# A nanobody against a Treponema DUF2442 protein

## The starting design

The starting design is a 121-residue nanobody (VHH) set against a DUF2442 domain-containing protein from Treponema, whose sequence here may represent a single domain. All structures and binding effects described are inferred by computation, not observed. Residues are numbered sequentially along each chain, without an antibody numbering scheme.

Target: MFKWAVTAVQPNPDFTLLITFAKGKKRLFDCKTIFNRKYAERLKDIDFFMKAKADHQTVMWTEDLDISPEFLYENSVKVK

Starting nanobody: QVQLVESGGRLVQTGGSLRLSCAASGDVFSISIMGWFRQAPGKEREFVAAIKWSDGTTYYADSVAGRFTISRDNAKNTVALQMNSLKPEDTAIYYCAAWILLPGREPLIYWGQGTQVTVSS

Modelled complex:
């Protein structure tokens, strides 16, 4: 299992994701930083955003909308 | 620690109205957002509404927008959900939630025990 394999996610109403990676490492990703991307347009809808799930070792909303676990790991911050 | 206690769930007829309440106690000064989720039998818990504590901004799921109103009472650390034009598909256990979102810290979420809302034909 790569260090960026996603095992759990908690979406928050401020459009952040608390992500648990391999070995229980937790990091916080701010989705607002990608809101200028075409593929992230649906994520601006809080109802849709809050349905995020950990699936296939990534963060997934639909079969056609997920975010690369490596991207999430590299662009998130450690939490205390 | 934050404790949340929901109240107000009951049986109502289609088209009726109901007001849910949620009282927060404990470390209430750290709460950033309060809101409501619901879970119908055999379905996953879904977002209903939230209110940002600092400025009162509200958010609603599309399925309830225009029918439900979330509000807060700053003096009592209480949020309410006014539910109008109820439909059978609104039948669920409604859970209150509170988020503590501090910079550089792991977000914390607290849940109440739930209150049952049943909407009959």
């Amino acid at each position: 299992m790569f260090k960026w394999a996603v095992t759990a996610v908690q979406p928050n109403p401020d459009f952040t994701l608390l992500i648990t990676f391999a070995k229980g490492k937790k990091r916080l990703f701010d989705c607002k930083t990608i809101f200028n991307r075409k593929y992230a347009e649906r994520l601006k809808d809080i109802d849709f955003f809050m349905k995020a799930k950990a699936d296939h070792q990534t963060v997934m909303w639909t079969e056609d909308l997920d975010i690369s676990p490596e991207f999430l790991y590299e662009n998130s911050v450690k939490v205390k | 620690q934050v404790q949340l206690v929901e109240s107000g769930g009951r049986l109502v007829q289609t088209g009726g109205s109901l007001r849910l309440s949620c009282a927060a106690s404990g470390d209430v000064f750290s709460i950033s957002i309060m809101g409501w989720f619901r879970q119908a039998p055999g379905k996953e818990r879904e977002f209903v509404a939230a209110i940002k504590w600092s400025d009162g901004t509200t958010y609603y799921a599309d399925s309830v927008a225009g029918r439900f109103t979330i509000s807060r009472d700053n003096a009592k650390n209480t949020v309410a959900l006014q539910m109008n034009s109820l439909k059978p598909e609104d039948t669920a256990i409604y859970y209150c939630a509170a988020w503590i979102l501090l910079p550089g810290r792991e977000p914390l979420i607290y849940w109440g025990q739930g209150t049952q809302v049943t909407v009959s034909s």

The nanobody uses both its loops and its framework. In CDR3, Trp99 and Leu101 lie against target Asn12, Pro13 and Asp14, with Ile33 of CDR1 also meeting Pro13. Binder Gly104 forms a main-chain hydrogen bond with target Lys80, Glu106 makes a salt bridge with target Lys26, and Pro107 rests on a pair of target strands.

Framework residues Phe37, Phe47 and Ala61, together with Tyr59 of CDR2, cover the target's helical residues Ile46, Asp47 and Met50. Binder Glu44 pairs with target Lys53, while binder Asp62 sits near the like charges of target Asp45 and Asp47.

Each step makes one or more replacements in the parent, meaning the best design up to that point.

## CDR1 and the contact with the target's strands

Step 1, Ile33Val, is probably a neutral change for predicted binding. Valine is one carbon shorter than isoleucine but still rests against target Pro13, so that nonpolar contact survives. Binder Asp62 also gains a backbone hydrogen bond to target Asp47, with no evident net benefit. The parent keeps Ile33.

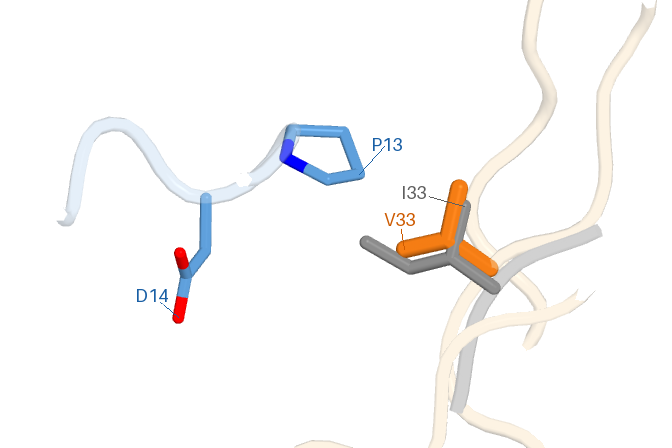
Ile33Val near target Pro13 and Asp14, with the old side chain in gray, the new one in orange and target residues in blue. The close-ups each come from a single predicted structure, whose polar contacts are dashed; only those that persist from model to model count as bonds in the text.

In step 2, introducing Pro107Thr greatly decreases predicted affinity. The parent's proline lies on target Asn12, Leu18 and Leu28, whereas the threonine variant cannot be placed with confidence. Proline offers a compact nonpolar ring and restricts the backbone, and threonine plausibly gives up both advantages. The replacement is dropped.

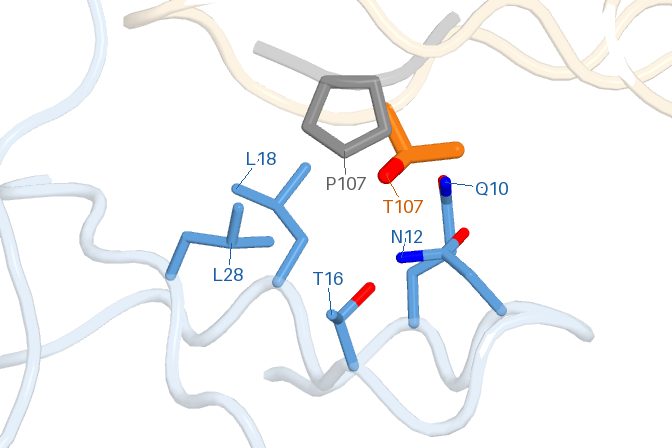
Pro107Thr laid onto the parent's pose, near target Asn12, Leu18 and Leu28.

With Arg105Lys and Pro107Tyr together in step 3, affinity will probably decrease. Binder Arg105 only grazes target Val79 and Lys80, and lysine preserves its charge, while tyrosine puts a much larger ring where proline meets the target's leucines. No reliable pose emerges. The loss of proline is a reasonable suspect, but the two effects cannot be separated, and neither replacement is kept.

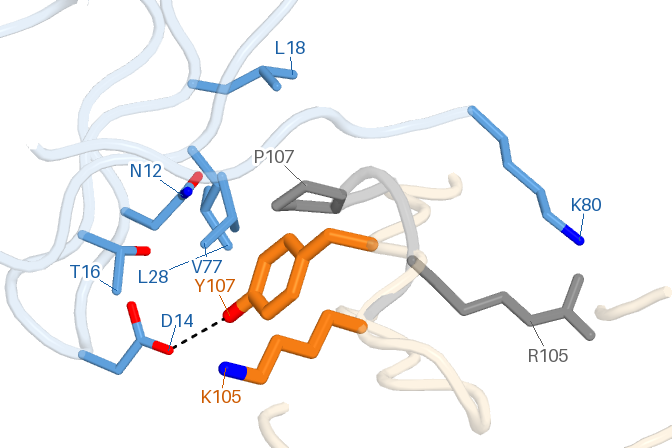
Pro107Tyr and Arg105Lys, with target residues including Asn12, Leu18, Leu28 and Lys80.

Next to the parent, the Pro107Leu variant of step 4 is predicted to bind far worse. Leucine might seem a natural partner for target Leu18 and Leu28, yet the model no longer settles on a bound arrangement. Nonpolar character alone appears insufficient, which points to proline's shape or its hold on the loop.

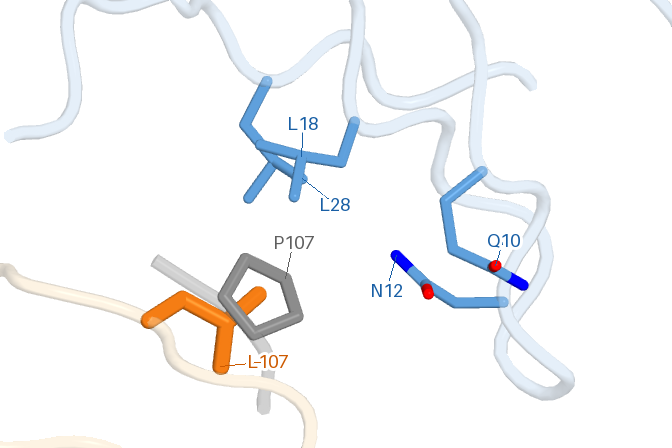
Pro107Leu beside target Gln10, Asn12, Leu18 and Leu28.

With Pro107Asp in step 5, the modelled association deteriorates sharply, and the pose is again uncertain. Besides removing the ring, aspartate would bring a charge against two target leucines, which cannot compensate for lost hydration. Pro107 stays in the parent.

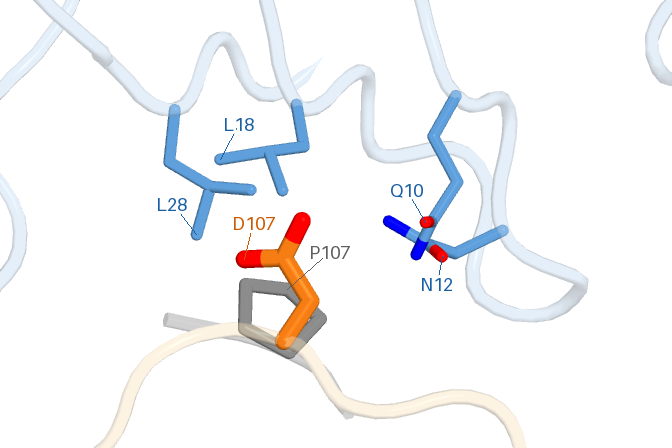
Pro107Asp superimposed on the parent's pose, near target Asn12, Leu18 and Leu28.

## CDR2 at target Ile46, and the neighboring CDR3 contacts

In step 6, Tyr59Trp is predicted to leave binding about unchanged. Both aromatic side chains lean on target Ile46, and the larger ring finds no additional partner. The position seems to accommodate extra bulk without profiting from it, so tyrosine is retained.

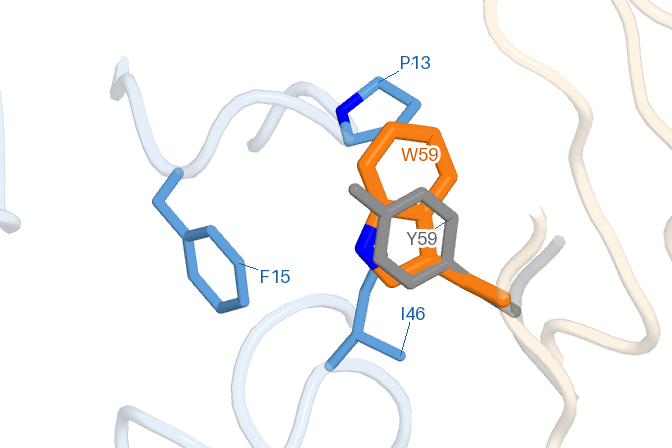
Tyr59Trp with target Pro13, Phe15 and Ile46.

Step 7, Arg105Glu, probably yields a weaker binder according to the model. Arginine makes only marginal contact with target Val79 and Lys80, and a negative charge might be expected to suit the lysine. The variant, however, has no dependable pose. The contacts do not explain the loss, and the replacement is discarded.

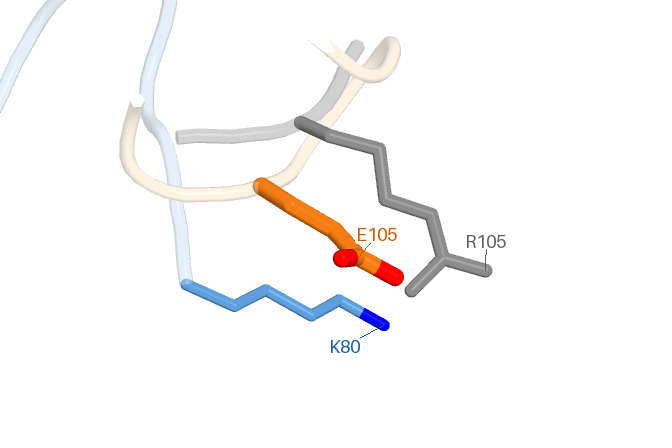
Arg105Glu next to target Lys80.

Introducing Leu101Ala in step 8 lowers predicted affinity by a wide margin. The parent's leucine lies across target Asn12 and Asp14, and with alanine the complex is no longer confidently modelled. A methyl group is probably too short to cover this surface. Polar target residues can evidently offer useful packing to a nonpolar side chain, and Leu101 remains.

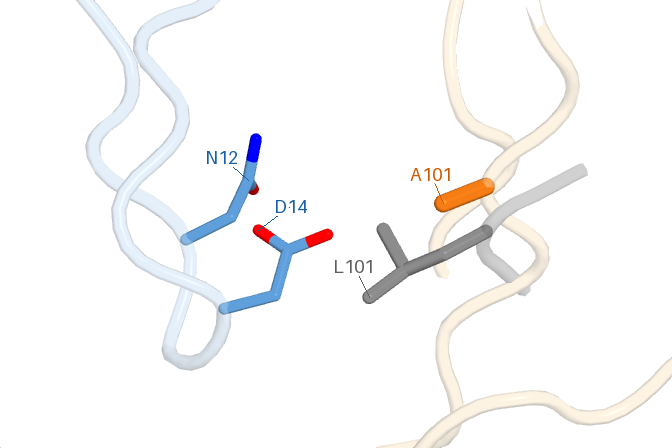
Leu101Ala beside target Asn12 and Asp14.

When Tyr59Arg and Pro107Leu are combined in step 9, affinity is expected to fall steeply. Arginine substitutes a charged chain for the ring on target Ile46, leucine displaces the proline on the target's strands, and no trustworthy pose results. Pro107Leu alone causes a large predicted loss in step 4, so little can be concluded about Arg59. Both are set aside.

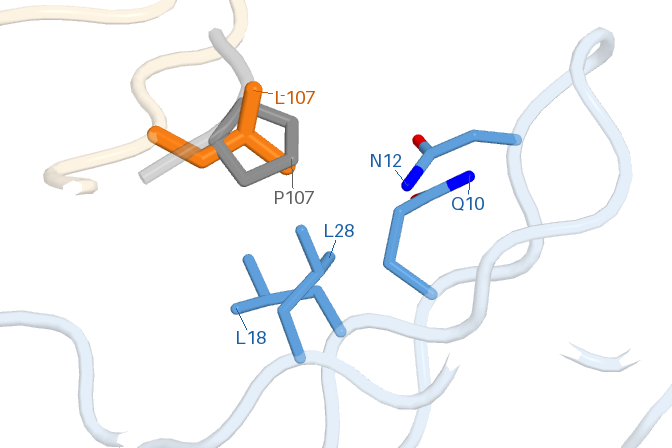
Pro107Leu in step 9, with target Gln10, Asn12, Leu18 and Leu28.

Compared with the parent, the Tyr59Leu and Arg105Leu variant of step 10 is predicted to bind better. Leu59 maintains the contact with target Ile46, and Leu105 settles against target Lys80, which arginine only brushes. Leucine may suit the hydrocarbon part of that lysine while removing a nearby positive charge.

The backbone hydrogen bond between binder Asp62 and target Asp47 also appears, although it accompanies no gain in step 1. Neither leucine is tested alone, so the credit belongs to the pair. This variant becomes the parent.

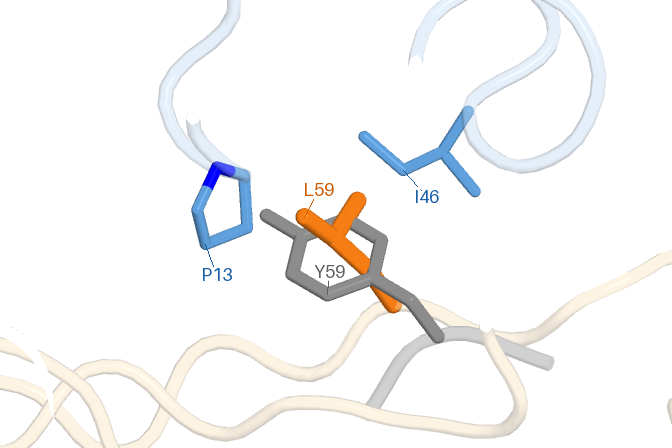
Tyr59Leu with target Pro13 and Ile46.

## Along the CDR3 loop

With Glu106Pro in step 11, the predicted association becomes much weaker. In the parent, the glutamate lies against target Leu18 and Lys26 and forms a salt bridge with the latter. The proline variant lacks a credible pose. Proline removes both the charge and the backbone NH, and constrains the loop just before Pro107, any of which could contribute. Glu106 is retained.

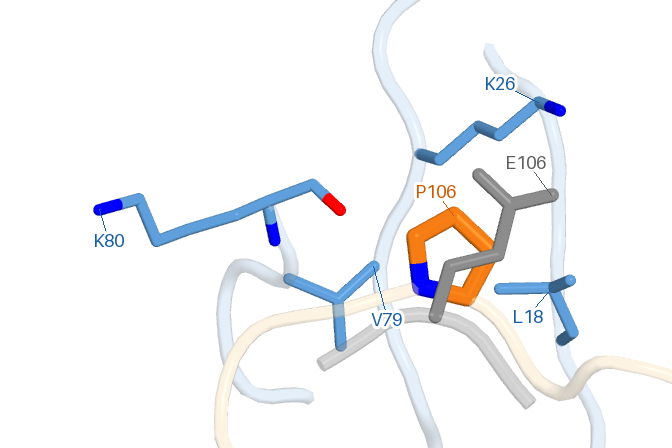
Glu106Pro laid onto the parent's pose, near target Leu18, Lys26, Val79 and Lys80.

The calculations for step 12 suggest that Leu101Ile leaves binding much as it is. Where leucine covers target Asn12 and Asp14, isoleucine only skims Asp14. Meanwhile, binder Leu59 reaches target Pro13 and binder Trp99 gains a hydrogen bond to target Asn12, which may offset the reduced packing. Unlike alanine, a side chain of leucine's size is tolerated, but the parent is unchanged.

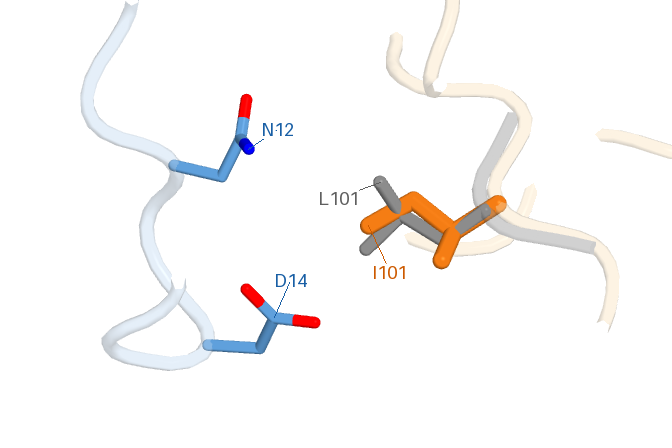
Leu101Ile beside target Asn12 and Asp14.

Step 13, Ile109Gln, probably gives a stronger binder in the model. Both residues lie against target Gln10, and no new hydrogen bond is identified, so the contacts alone do not account for the gain. A neutral amide may simply be better matched to this polar neighbor than a branched hydrocarbon is. Gln109 is carried forward.

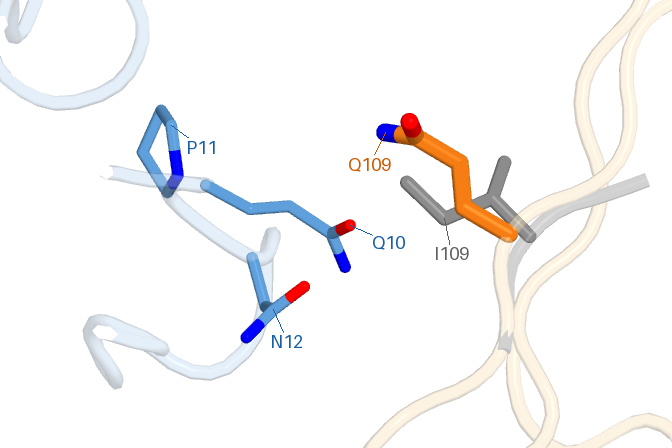
Ile109Gln with target Gln10, Pro11 and Asn12.

Introducing Gln109Asp in step 14 strongly reduces predicted affinity. The parent's glutamine contacts target Gln10, but the aspartate variant has no well-defined placement. Polarity is therefore unlikely to be the only requirement. Aspartate is shorter than glutamine and, unlike either glutamine or isoleucine, charged. The parent keeps Gln109.

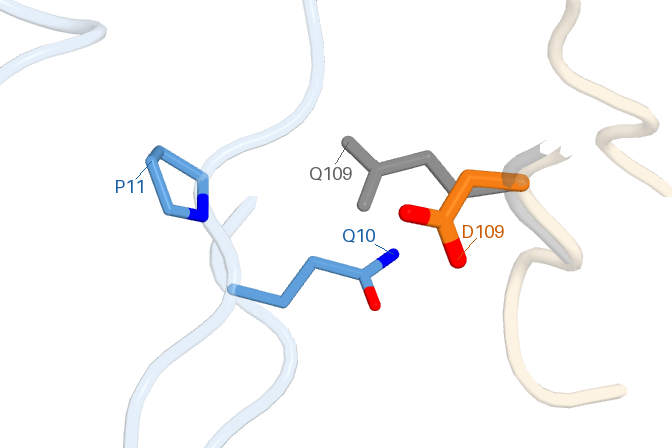
Gln109Asp superimposed on the parent's pose, near target Gln10 and Pro11.

Given Gly104Thr in step 15, affinity will probably drop substantially. The glycine's main chain hydrogen-bonds to that of target Lys80. With threonine, the nanobody adopts a different pose in which residue 104 has no persistent target contact. Glycine can take backbone conformations that are unfavorable for other residues, and this hydrogen bond may depend on one. The replacement is not adopted.

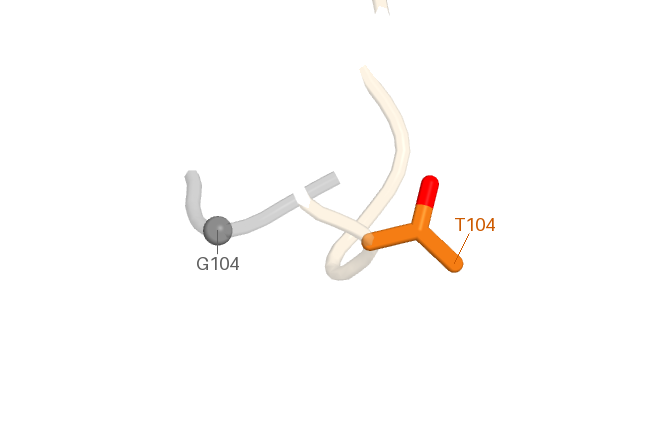
Gly104Thr with the parent laid onto the variant's pose, where no target residue is close enough to be drawn.

Relative to the parent, the Gly104Pro variant of step 16 is predicted to bind much more weakly. No convincing pose remains to support the main-chain link with target Lys80. Proline is the most restricted residue and has no backbone NH, so this result also fits a need for glycine's conformational freedom. Gly104 stays.

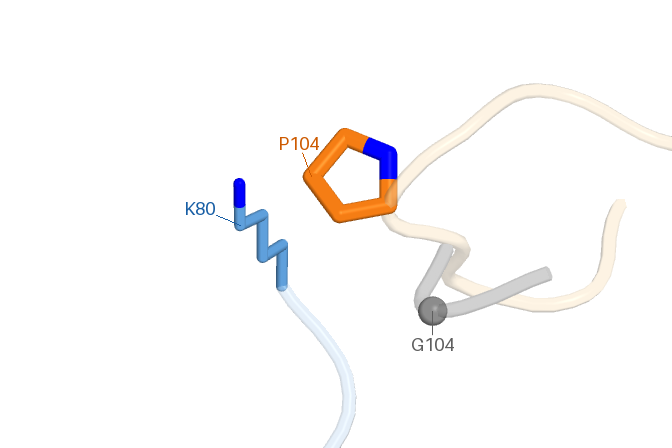
Gly104Pro laid onto the parent's pose, next to target Lys80.

With Leu101Met and Gly104Ala in step 17, the computed association worsens considerably. Methionine changes the side chain lying on target Asn12 and Asp14, alanine adds a methyl group at the link to target Lys80, and the pose becomes unreliable. The other results at position 104 cast suspicion on alanine, but methionine's contribution is unresolved. Neither is kept.

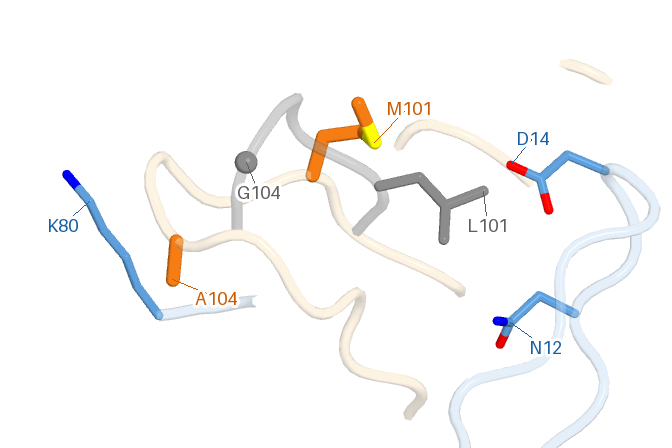
Leu101Met and Gly104Ala superimposed on the parent's pose, with target Asn12, Asp14 and Lys80.

## CDR1 at the target's Pro13 loop

In step 18, Ile33Tyr is predicted to strengthen binding. Isoleucine meets only target Pro13, whereas tyrosine keeps that contact and extends to target Asp14. Aromatic rings often pack well against proline, and the wider coverage is a plausible source of the gain. This agrees with step 1, where valine touches the same single residue as isoleucine and changes little. Tyr33 is adopted.

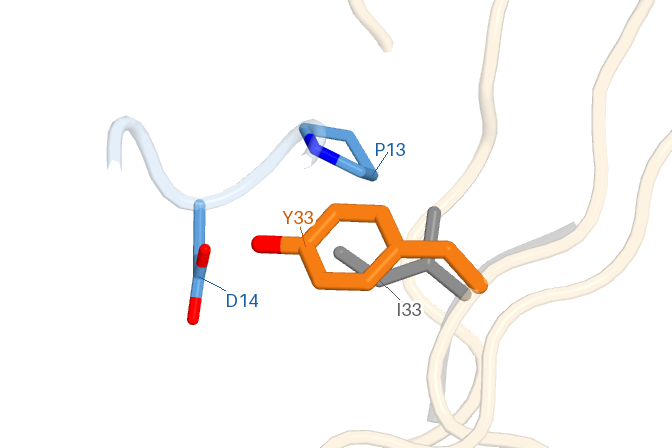
Ile33Tyr with target Pro13 and Asp14.

## The resulting design

The best design overall is that of step 18, which carries Ile33Tyr, Tyr59Leu, Arg105Leu and Ile109Gln. It is predicted to bind far better than the starting nanobody, and its interface is modelled with confidence.

Final nanobody: QVQLVESGGRLVQTGGSLRLSCAASGDVFSISYMGWFRQAPGKEREFVAAIKWSDGTTLYADSVAGRFTISRDNAKNTVALQMNSLKPEDTAIYYCAAWILLPGLEPLQYWGQGTQVTVSS

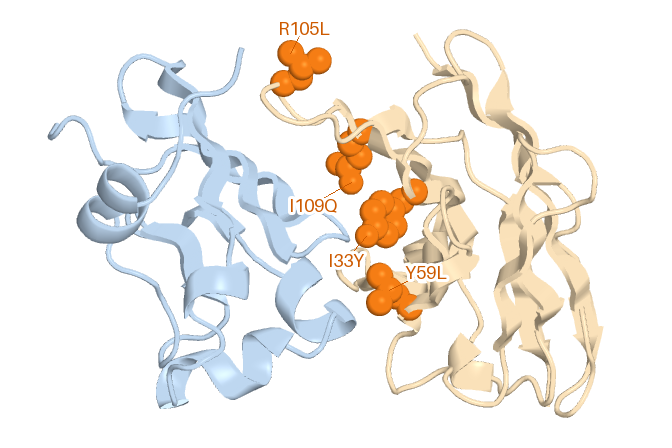
The whole final complex, with the target in pale blue, the binder in pale orange and side chains that differ from the start as orange spheres.

## What the target wants from a binder

The predictions favor a CDR3 that keeps its shape along the target's strands and C-terminal end. This means glycine at binder position 104 for the main-chain bond to target Lys80, glutamate at 106 for the salt bridge to target Lys26, and proline at 107 on target Leu18 and Leu28. Every variant altered at these positions fares worse, although 106 is tested only with proline.

Around target Asn12, Pro13 and Asp14, the predictions favor broad coverage by sizable side chains, with tyrosine at binder position 33, leucine or isoleucine at 101, and the unvaried Trp99 alongside. Glutamine at 109 is preferred opposite target Gln10. Leucines at 59 and 105, facing target Ile46 and Lys80 respectively, are favored as a pair.

The framework supplies the rest of the modelled interface, with Phe37 and Phe47 on the target's helical patch and Glu44 paired with target Lys53. These positions are never varied, so their individual importance is unknown.

The predictions argue against replacing binder Gly104 or Pro107, placing proline at 106, shortening residue 101 to alanine, or introducing glutamate at 105 or aspartate at 109.